Mutating a minibinder against a bacterial release factor methyltransferase

The binder covered a largely helical surface of bacterial peptide chain release factor N(5)-glutamine methyltransferase. Helices near the target's N terminus offered leucines and isoleucines mixed with polar groups, and neighbouring loops and helices added several charged side chains.

Target sequence: MYTDLIEIYHALEKNRVKDPLPELLSLIDILSQRALRKTDLSGFKEKAIRYDAAAQQRKEGVPWEYIIGEAPFLGRMFYCSSETLIPREETELLTTVALDFIKSEWKPGKKLTLIDMGTGCGNIAISLALGCQDANVLASDLSPATIAVAKKNVERHQVQRRVTLFHGDLFSPFDETYYREKIDMVVCNPPYIPTGSLQKLAPEIIGHEPREAFDAGAFGINIFRRLIKDALLFLKPGGILTFEIGAGQEKLVTRLFDKSGGYSNLAYHPDHLDRVRVISAEKLQQNGC

Starting binder, 63 residues with two helices at the interface: MSEEERERRRREEESRILDEIFEVKKEFHRKSEAAASMDENLRAYRESQAKVRALERRLRALR

Predicted starting complex, target first:
């Protein structure tokens, strides 16, 4: 097992993977969890994911997570397939930021209603539900196939009573009369890659992951604008909007918040490389008089 | 020391660092399975991530 890691690392370098470490670290995460369980190495081989067969599929450009059929997120395993975006480390930052807000701002026993916009495999929504017993999470995604994967994960993690799945474009599945100013927090990992930058992505992402999960349209602002505008309808006064951004987008997004005028207390959350990857903002409180 | 010996030592150190990352992650998963709450899980996760990031920096420095 360990000898294979250095060989994989060097093979990724040789095969034009620009930065192989994030992918290798994700694979190490999966393999180390399976090694711990003792029975999973036999199950890994029995399910026709042998190391040599997996290496051949990887040479063909298939991401490891799709070959294995699951991906780690915050220490838990989530089913994944080509219908879903593979969970990323930046999205773990987004989720821990959201959990920290919940922990610092809400008291035990207070019922919370949260939205996970663009839920993918359900990783954010499920993690929020596991981290807050008093939370109900409304999780939406544009893709019916993606929702099917999220449903399997909701069942796997036994949070069916606290995660409700919706199919629709952003806020469209939420009745505006019913949910108006009822939401405590909106969390989103939006597609933020401009269409003109798609060719800069690694070939395994472009060829294998769903394009709608990462294509943000011309100039990369369409989703941010829609989120910032429409969340104001659903958020309670003082409610939080938080979402993931691409490195270097913080000035663009700040300008969108300023143009909106409906938010305060913008916070910028950097990753371990000091790049701002998560922004959060509070919907303005109504005047108490 | 020859170019070949320098490269061999680098590959050996890379392998040792990767094996250490594996053991750090394995220990995290042990703690995660035993965690009674998400708070315990997140503390173990953050501790593991700090160790992995230090090892990643060492690995990148060999290049």
């Amino acid at each position: 097992m360990y000898t294979d890691l250095i060989e994989i690392y060097h093979a990724l370098e040789k095969n034009r993977v620009k930065d192989p470490l994030p992918e290798l670290l994700s694979l190490i995460d999966i393999l180390s969890q399976r090694a711990l369980r003792k029975t999973d190495l036999s199950g890994f081989k029995e399910k026709a994911i042998r190391y040599d067969a997996a290496a051949q599929q990887r040479k063909e450009g298939v991401p490891w997570e799709y070959i294995i059929g699951e991906a780690p997120f915050l220490g838990r395993m989530f089913y994944c397939s080509s219908e879903t975006l593979i969970p990323r480390e930046e999205t773990e930052l987004l989720t821990t930021v959201a959990l920290d807000f919940i922990k610092s701002e809400w008291k035990p026993g207070k019922k919370l209603t949260l939205i996970d916009m663009g839920t993918g495999c359900g990783n954010i929504a499920i993690s929020l539900a596991l981290g807050c017993q008093d939370a109900n999470v409304l999780a939406s995604d544009l893709s019916p196939a993606t929702i099917a994967v999220a449903k399997k994960n909701v069942e796997r993690h036994q949070v069916q009573r606290r995660v409700t799945l919706f199919h629709g474009d952003l806020f469209s599945p939420f009745d505006e009369t019913y949910y108006r100013e009822k939401i405590d927090m909106v969390v989103c990992n939006p597609p933020y890659i401009p269409t003109g930058s798609l060719q800069k992505l690694a070939p395994e992402i472009i060829g294998h992951e769903p394009r709608e999960a990462f294509d943000a349209g011309a100039f990369g602002i369409n989703i941010f604008r829609r989120l910032i505008k429409d969340a104001l309808l659903f958020l309670k006064p003082g409610g939080i909007l938080t979402f993931e951004i691409g490195a270097g987008q913080e000035k663009l997004v700040t300008r969108l918040f300023d143009k909106s005028g409906g938010y305060s207390n913008l916070a910028y959350h950097p990753d371990h490389l000091d790049r701002v990857r998560v922004i959060s903002a509070e919907k303005l409180q109504q005047n108490g008089c | 020391m020859s170019e070949e010996e320098r490269e061999r030592r680098r590959r050996e150190e890379e392998s040792r660092i990767l094996d250490e990352i594996f053991e750090v992650k394995k220990e995290f998963h042990r703690k995660s399975e035993a965690a009674a709450s998400m708070d315990e899980n997140l503390r173990a996760y953050r501790e593991s991530q700090a160790k992995v990031r230090a090892l990643e920096r060492r690995l990148r420095a060999l290049r």

Every structure and binding outcome here came from computation, and none was measured. Each design was built on the best one so far, called the reference, and compared with it.

The first design changed histidine 29 to arginine and arginine 53 to tyrosine, and the modelled interaction got much weaker. In the binder's first helix, His29 had hydrogen bonded to the backbone and side chain of target Asp29. Arginine kept the backbone bond and formed a salt bridge. In the second helix, Tyr53 replaced a salt bridge to target Glu89 with a hydrogen bond. These contacts did not explain so large a loss, and neither mutation was kept.

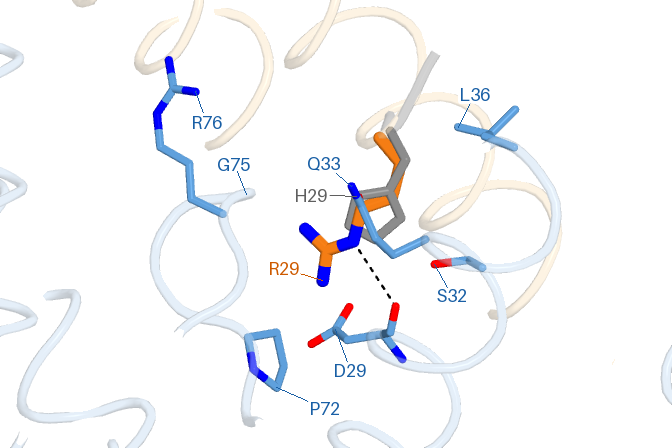
Histidine 29 to arginine, with the old side chain gray, the new one orange and target residues, including Asp29, Ser32 and Gln33, blue. Each close-up shows one of several predicted models, with close polar atoms joined by dashes; the text counts only contacts that most of the models share.

Changing glutamate 33 to methionine, in the first helix, left predicted binding about the same. Glutamate had only grazed target Leu36 and Arg37. Methionine settled against Leu36 to no evident benefit, so the reference stood.

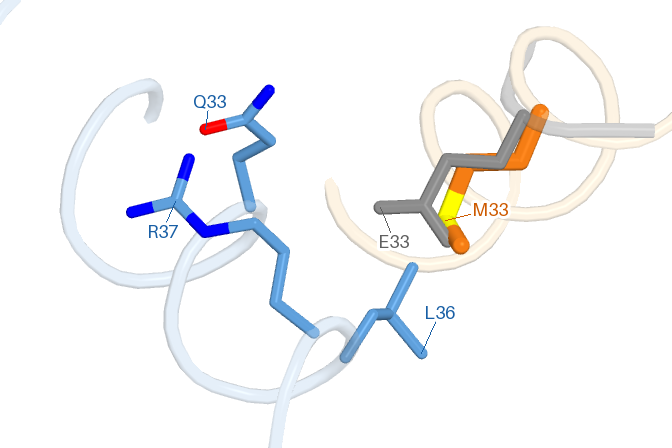
Glutamate 33 to methionine beside target Gln33, Leu36 and Arg37.

Mutating arginine 53 to glutamate made no appreciable difference to the modelled interaction and was not adopted. The salt bridge to target Glu89 and the hydrogen bond to target His272 disappeared, while binder Glu33 gained a salt bridge to target Arg37. Tolerance of a charge reversal suggested that the arginine contributed little, or that the new pairing compensated.

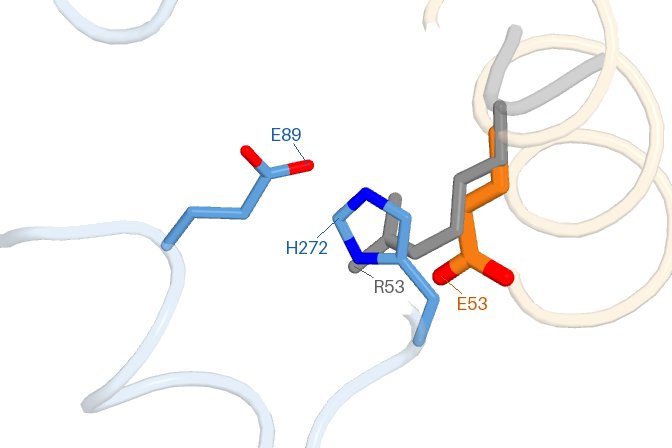
Arginine 53 to glutamate near target Glu89 and His272.

Phenylalanine 22 to histidine, together with arginine 30 to glutamine, was predicted to diminish binding sharply. Phe22, in the first helix, had nestled among target Met1, Tyr2, Leu5, Ile28, Leu31 and Ser32. Histidine hydrogen bonded to Ser32 but lost Tyr2, Leu5 and Leu31, whereas position 30 stayed against target Leu36. A polar ring in a mostly hydrophobic site seemed the likelier fault in this rejected pair.

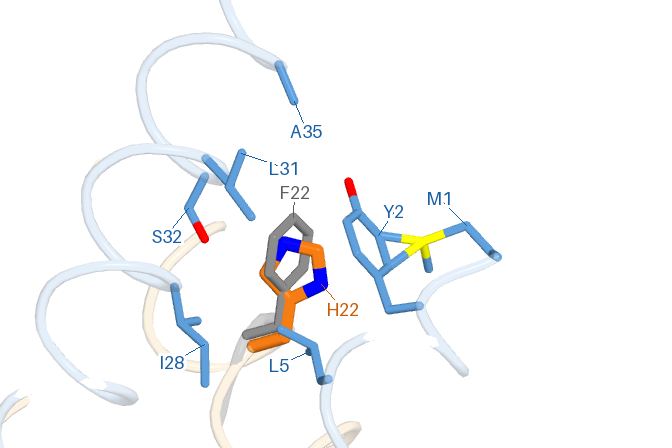
Phenylalanine 22 to histidine among target Met1, Leu5, Ile28, Leu31 and Ser32.

With glutamate 56 to tyrosine, the modelled interaction became far weaker, and the mutation was dropped. Glu56 had rested against target Leu25 from the second helix. The mutant could not be placed reliably on the target, so no contacts were available to explain the result.

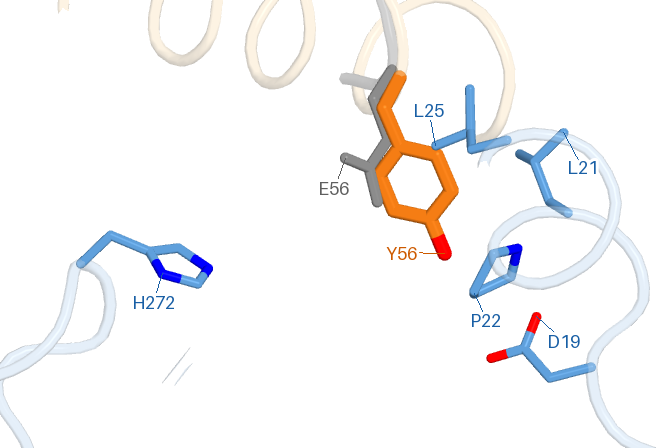
Glutamate 56 to tyrosine, with target Leu21, Pro22 and Leu25.

Phenylalanine 22 to tyrosine was expected to hurt binding. The ring still met target Ile28, Leu31 and Ser32 but no longer reached Met1, Tyr2 or Leu5. The added hydroxyl apparently fitted poorly in this greasy site, and phenylalanine stayed.

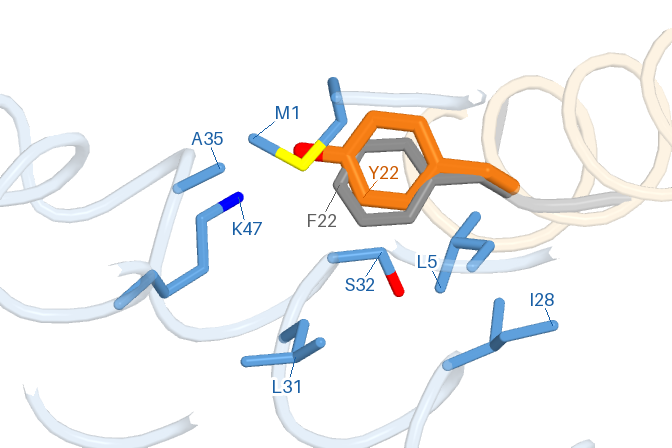
Phenylalanine 22 to tyrosine, with target Met1, Leu5, Ile28, Leu31 and Ser32.

The next design combined lysine 26 to tyrosine with methionine 38 to glutamate, and the modelled interaction got stronger. Where lysine had touched target Leu36, the broad tyrosine ring also covered Ser32 and Ala35. In the second helix, Glu38 gave up methionine's contacts with target Leu99 and Ser127, lay against Leu130 and Gly131, and formed a salt bridge with Arg76. Binder Glu33 also paired with target Arg37. Wider packing, charge pairing or both could have accounted for the gain. This design became the reference.

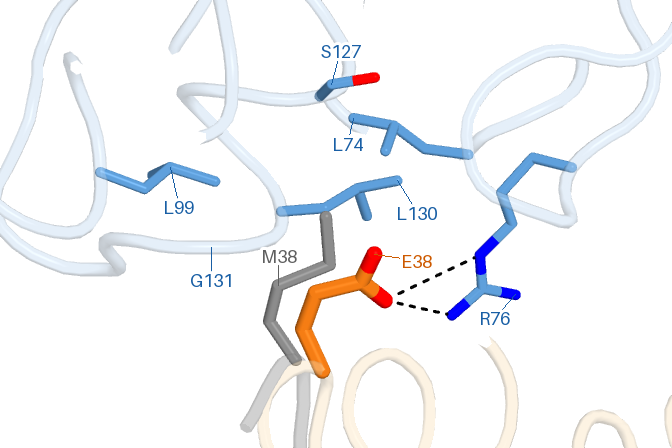
Methionine 38 to glutamate near target Arg76, Leu99, Leu130 and Gly131.

Predicted binding fell with tyrosine 26 to glutamine plus histidine 29 to arginine. Gln26 hydrogen bonded to the backbone of target Leu36 but lost the ring's packing against Ala35 and Leu36. Binder Arg29 bonded to target Gln33 and left target Asp29 behind. Either loss could have mattered, and the reference was unchanged.

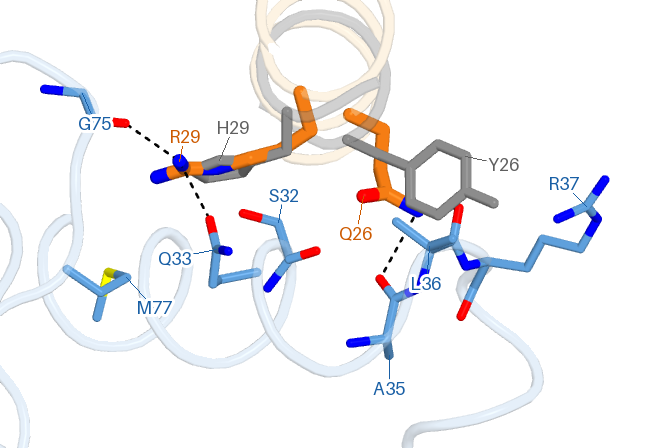
Histidine 29 to arginine and tyrosine 26 to glutamine along target Ser32, Gln33, Ala35 and Leu36.

Pairing histidine 29 to arginine with glutamate 33 to lysine was predicted to diminish binding. Arginine exchanged histidine's hydrogen bonds to target Asp29 for a salt bridge, and bonded to the backbone of target Gly75. Lys33 lost the salt bridge to target Arg37, as expected for a positive side chain. The two effects could not be separated, and both mutations were discarded.

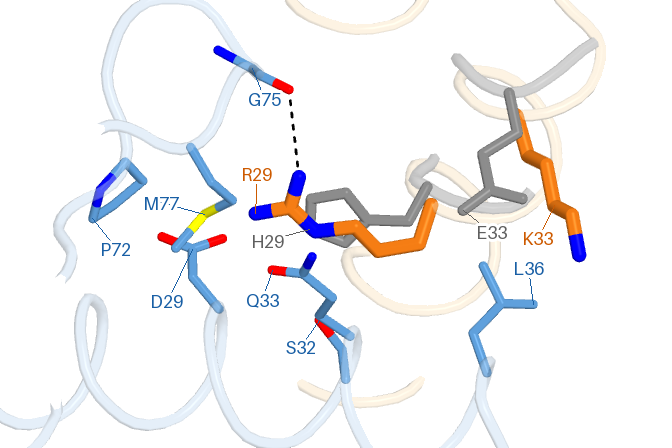
Histidine 29 to arginine and glutamate 33 to lysine, with target Asp29, Gln33, Leu36 and Gly75.

Phenylalanine 22 to valine with glutamate 33 to aspartate weakened the modelled interaction and was set aside. Aspartate preserved the salt bridge to target Arg37, though not the contact with Leu36. Valine reached only target Tyr2 and Ile28, and binder Leu18 lost touch with target Leu5 and Tyr9. Valine was probably too small to stand in for the ring.

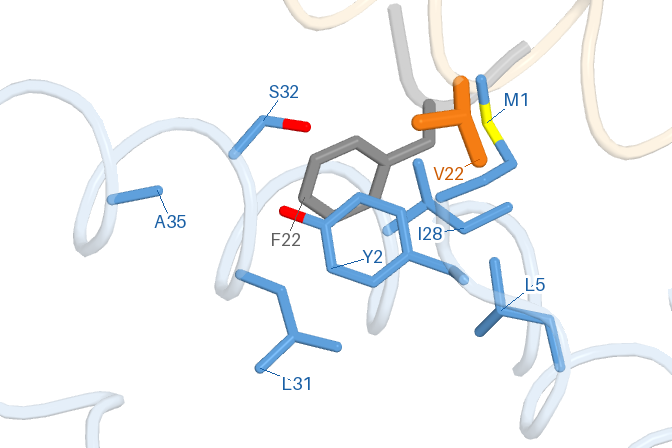
Phenylalanine 22 to valine among target Tyr2, Leu5, Ile28 and Leu31.

A design carrying glutamate 38 to leucine and tyrosine 45 to methionine was expected to hurt binding. Leu38 touched target Leu99 and Gly131 but could not pair with Arg76. Further along the second helix, Met45 kept target Leu74 and reached Thr96, while losing Gly75 and the hydrogen bond to Glu92. Hydrophobic contact seemed a poor exchange for these polar links, and neither mutation was retained.

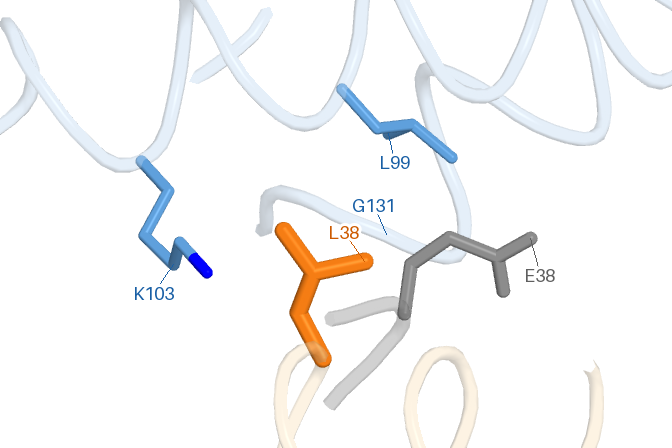
Glutamate 38 to leucine near target Leu99, Lys103 and Gly131, with the old binder laid onto the new pose.

After phenylalanine 22 to leucine and tyrosine 45 to glutamine, the modelled interaction was much weaker. Leucine held target Leu5 and Ile28 and met Leu41 and Phe44, but left Met1, Tyr2, Leu31 and Ser32. Gln45 touched only target Leu74, without the bond to Glu92. Removing either aromatic ring could have been costly, and the reference stood.

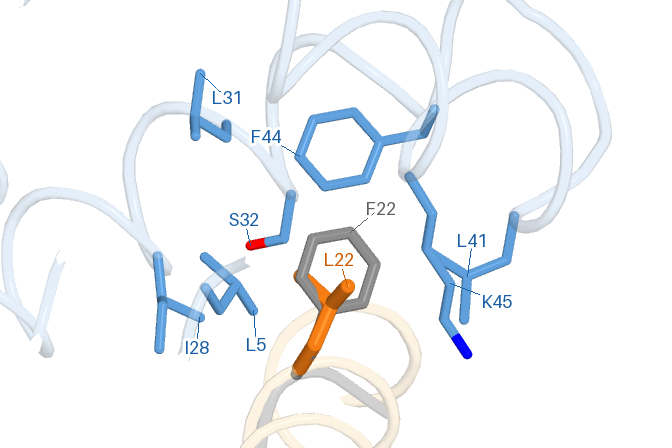
Phenylalanine 22 to leucine, with target Leu5, Ile28, Leu41 and Phe44.

Arginine 46 to glycine together with arginine 53 to threonine was predicted to boost binding. The arginines had formed salt bridges from the second helix to target Asp100 and Glu89, respectively, and neither replacement made a lasting contact. Binder Glu56 regained contact with target Leu25, but the contacts offered no clear explanation for the gain. Both mutations were carried into the new reference.

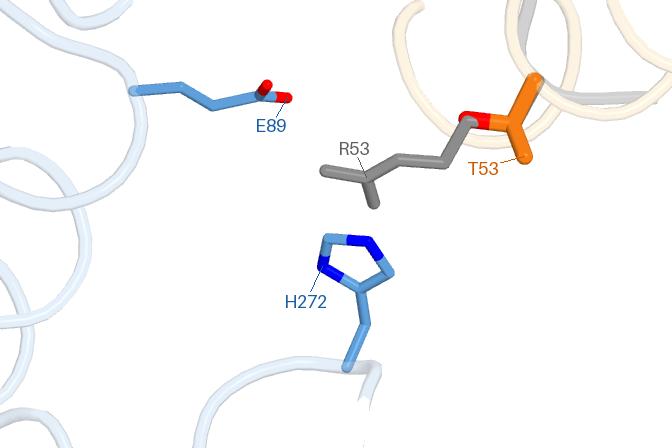
Arginine 53 to threonine near target Glu89 and His272.

Aspartate 19 to asparagine plus histidine 29 to phenylalanine greatly weakened the modelled interaction and was rejected. Position 19, in the first helix, still touched target Tyr2. Phenylalanine lay against target Asp29, Ser32 and Gln33 but could not supply histidine's hydrogen bonds. Covering a carboxylate with a nonpolar ring was the more plausible cause, though it was not tested alone.

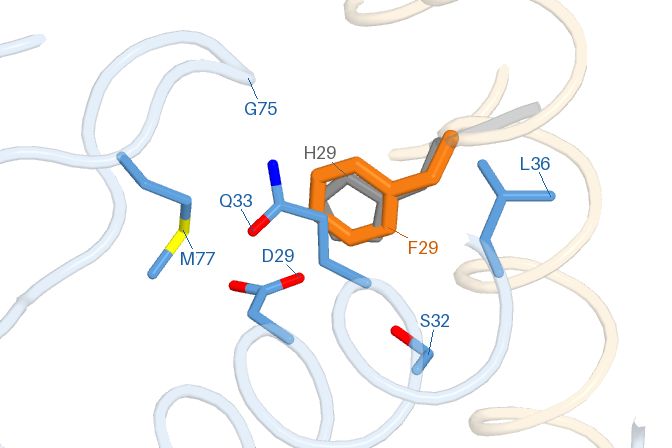
Histidine 29 to phenylalanine against target Asp29, Ser32 and Gln33.

Combining aspartate 19 to glycine with phenylalanine 22 to isoleucine was expected to hurt binding badly. Glycine lost its hold on target Tyr2, and isoleucine touched target Tyr2, Leu5 and Ile28 but missed Met1, Leu31 and Ser32. Binder Leu18 and Ile21 also shed hydrophobic contacts, suggesting that this stretch of helix sat less snugly. The pair was not kept.

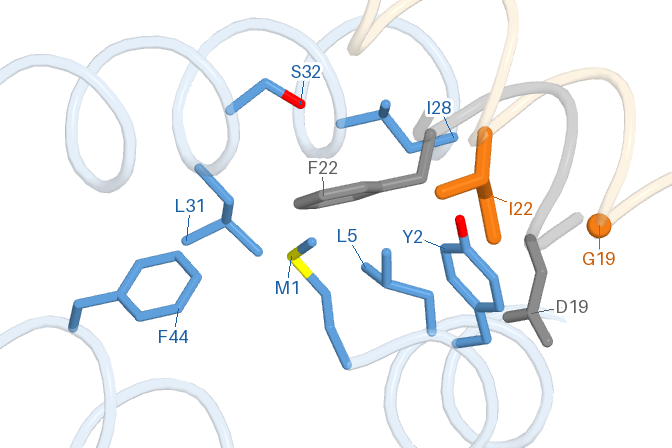
Phenylalanine 22 to isoleucine and aspartate 19 to glycine, with target Tyr2, Leu5, Ile28 and Leu31.

Phenylalanine 22 to tyrosine, tried on the current reference, diminished predicted binding. This time the ring kept target Leu5, Ile28, Leu31 and Ser32, traded Met1 for Arg37, and hydrogen bonded to the backbone of Leu36. Meanwhile binder Tyr26, Arg30 and Glu33 all lost their packing against target Leu36. Accommodating the hydroxyl again appeared to cost hydrophobic contact, so phenylalanine remained.

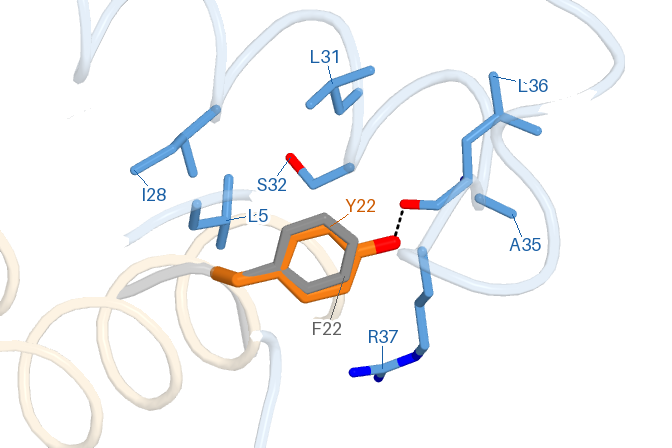
Phenylalanine 22 to tyrosine, with target Leu5, Ile28, Ser32, Leu36 and Arg37.

Changing threonine 53 to histidine made the modelled interaction stronger. Threonine had made no persistent contact, whereas histidine hydrogen bonded to target Glu89 and rested against both Glu89 and His272. A compact polar ring seemed to suit this spot. Tyrosine had made similar contacts earlier, but its effect was confounded by the accompanying mutation at position 29. Histidine was kept.

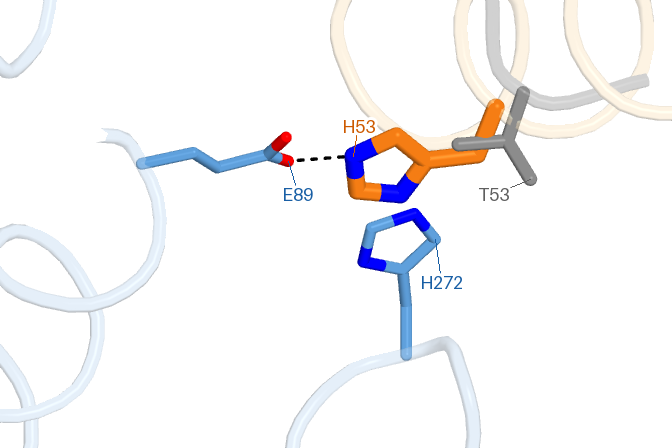
Threonine 53 to histidine beside target Glu89 and His272.

That design was the best overall, with predicted binding far stronger than at the start. Its net mutations were lysine 26 to tyrosine, methionine 38 to glutamate, arginine 46 to glycine and arginine 53 to histidine, and its interface was modelled with confidence.

Final binder sequence: MSEEERERRRREEESRILDEIFEVKYEFHRKSEAAASEDENLRAYGESQAKVHALERRLRALR

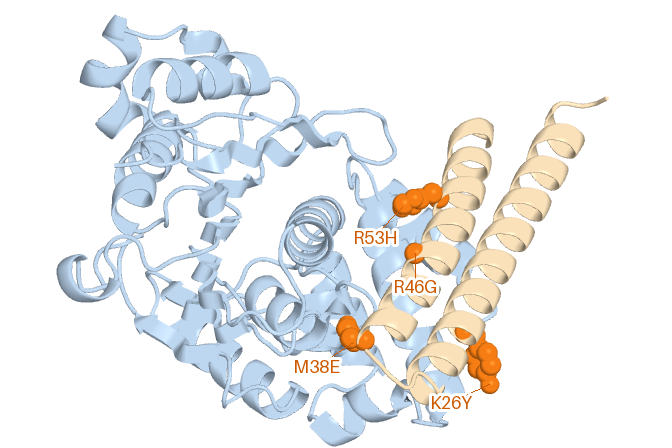
The whole final complex, with the target pale blue, the binder pale orange and side chains that differ from the start as orange spheres.

On the binder's first helix, the predictions favored a hydrophobic core with Phe22 against target Leu5, Ile28 and Leu31, flanked by binder Leu18 and Ile21, which were never varied. Next to it they favored His29, hydrogen bonded to target Asp29. Every design that replaced Phe22 or His29 lost predicted binding, although His29 was never changed alone. Aromatic Tyr26 over target Ala35 and Leu36, and acidic Glu38 facing target Arg76, were favored as a pair.

On the second helix, the predictions favored Tyr45 bonded to target Glu92, judging from paired mutations, and His53 against target Glu89 and His272. Arginines at binder positions 46 and 53 appeared dispensable despite their salt bridges. The binder changes to avoid were aliphatic or more polar side chains at 22, arginine or phenylalanine at 29, tyrosine at 56 and probably the loss of tyrosine at 45.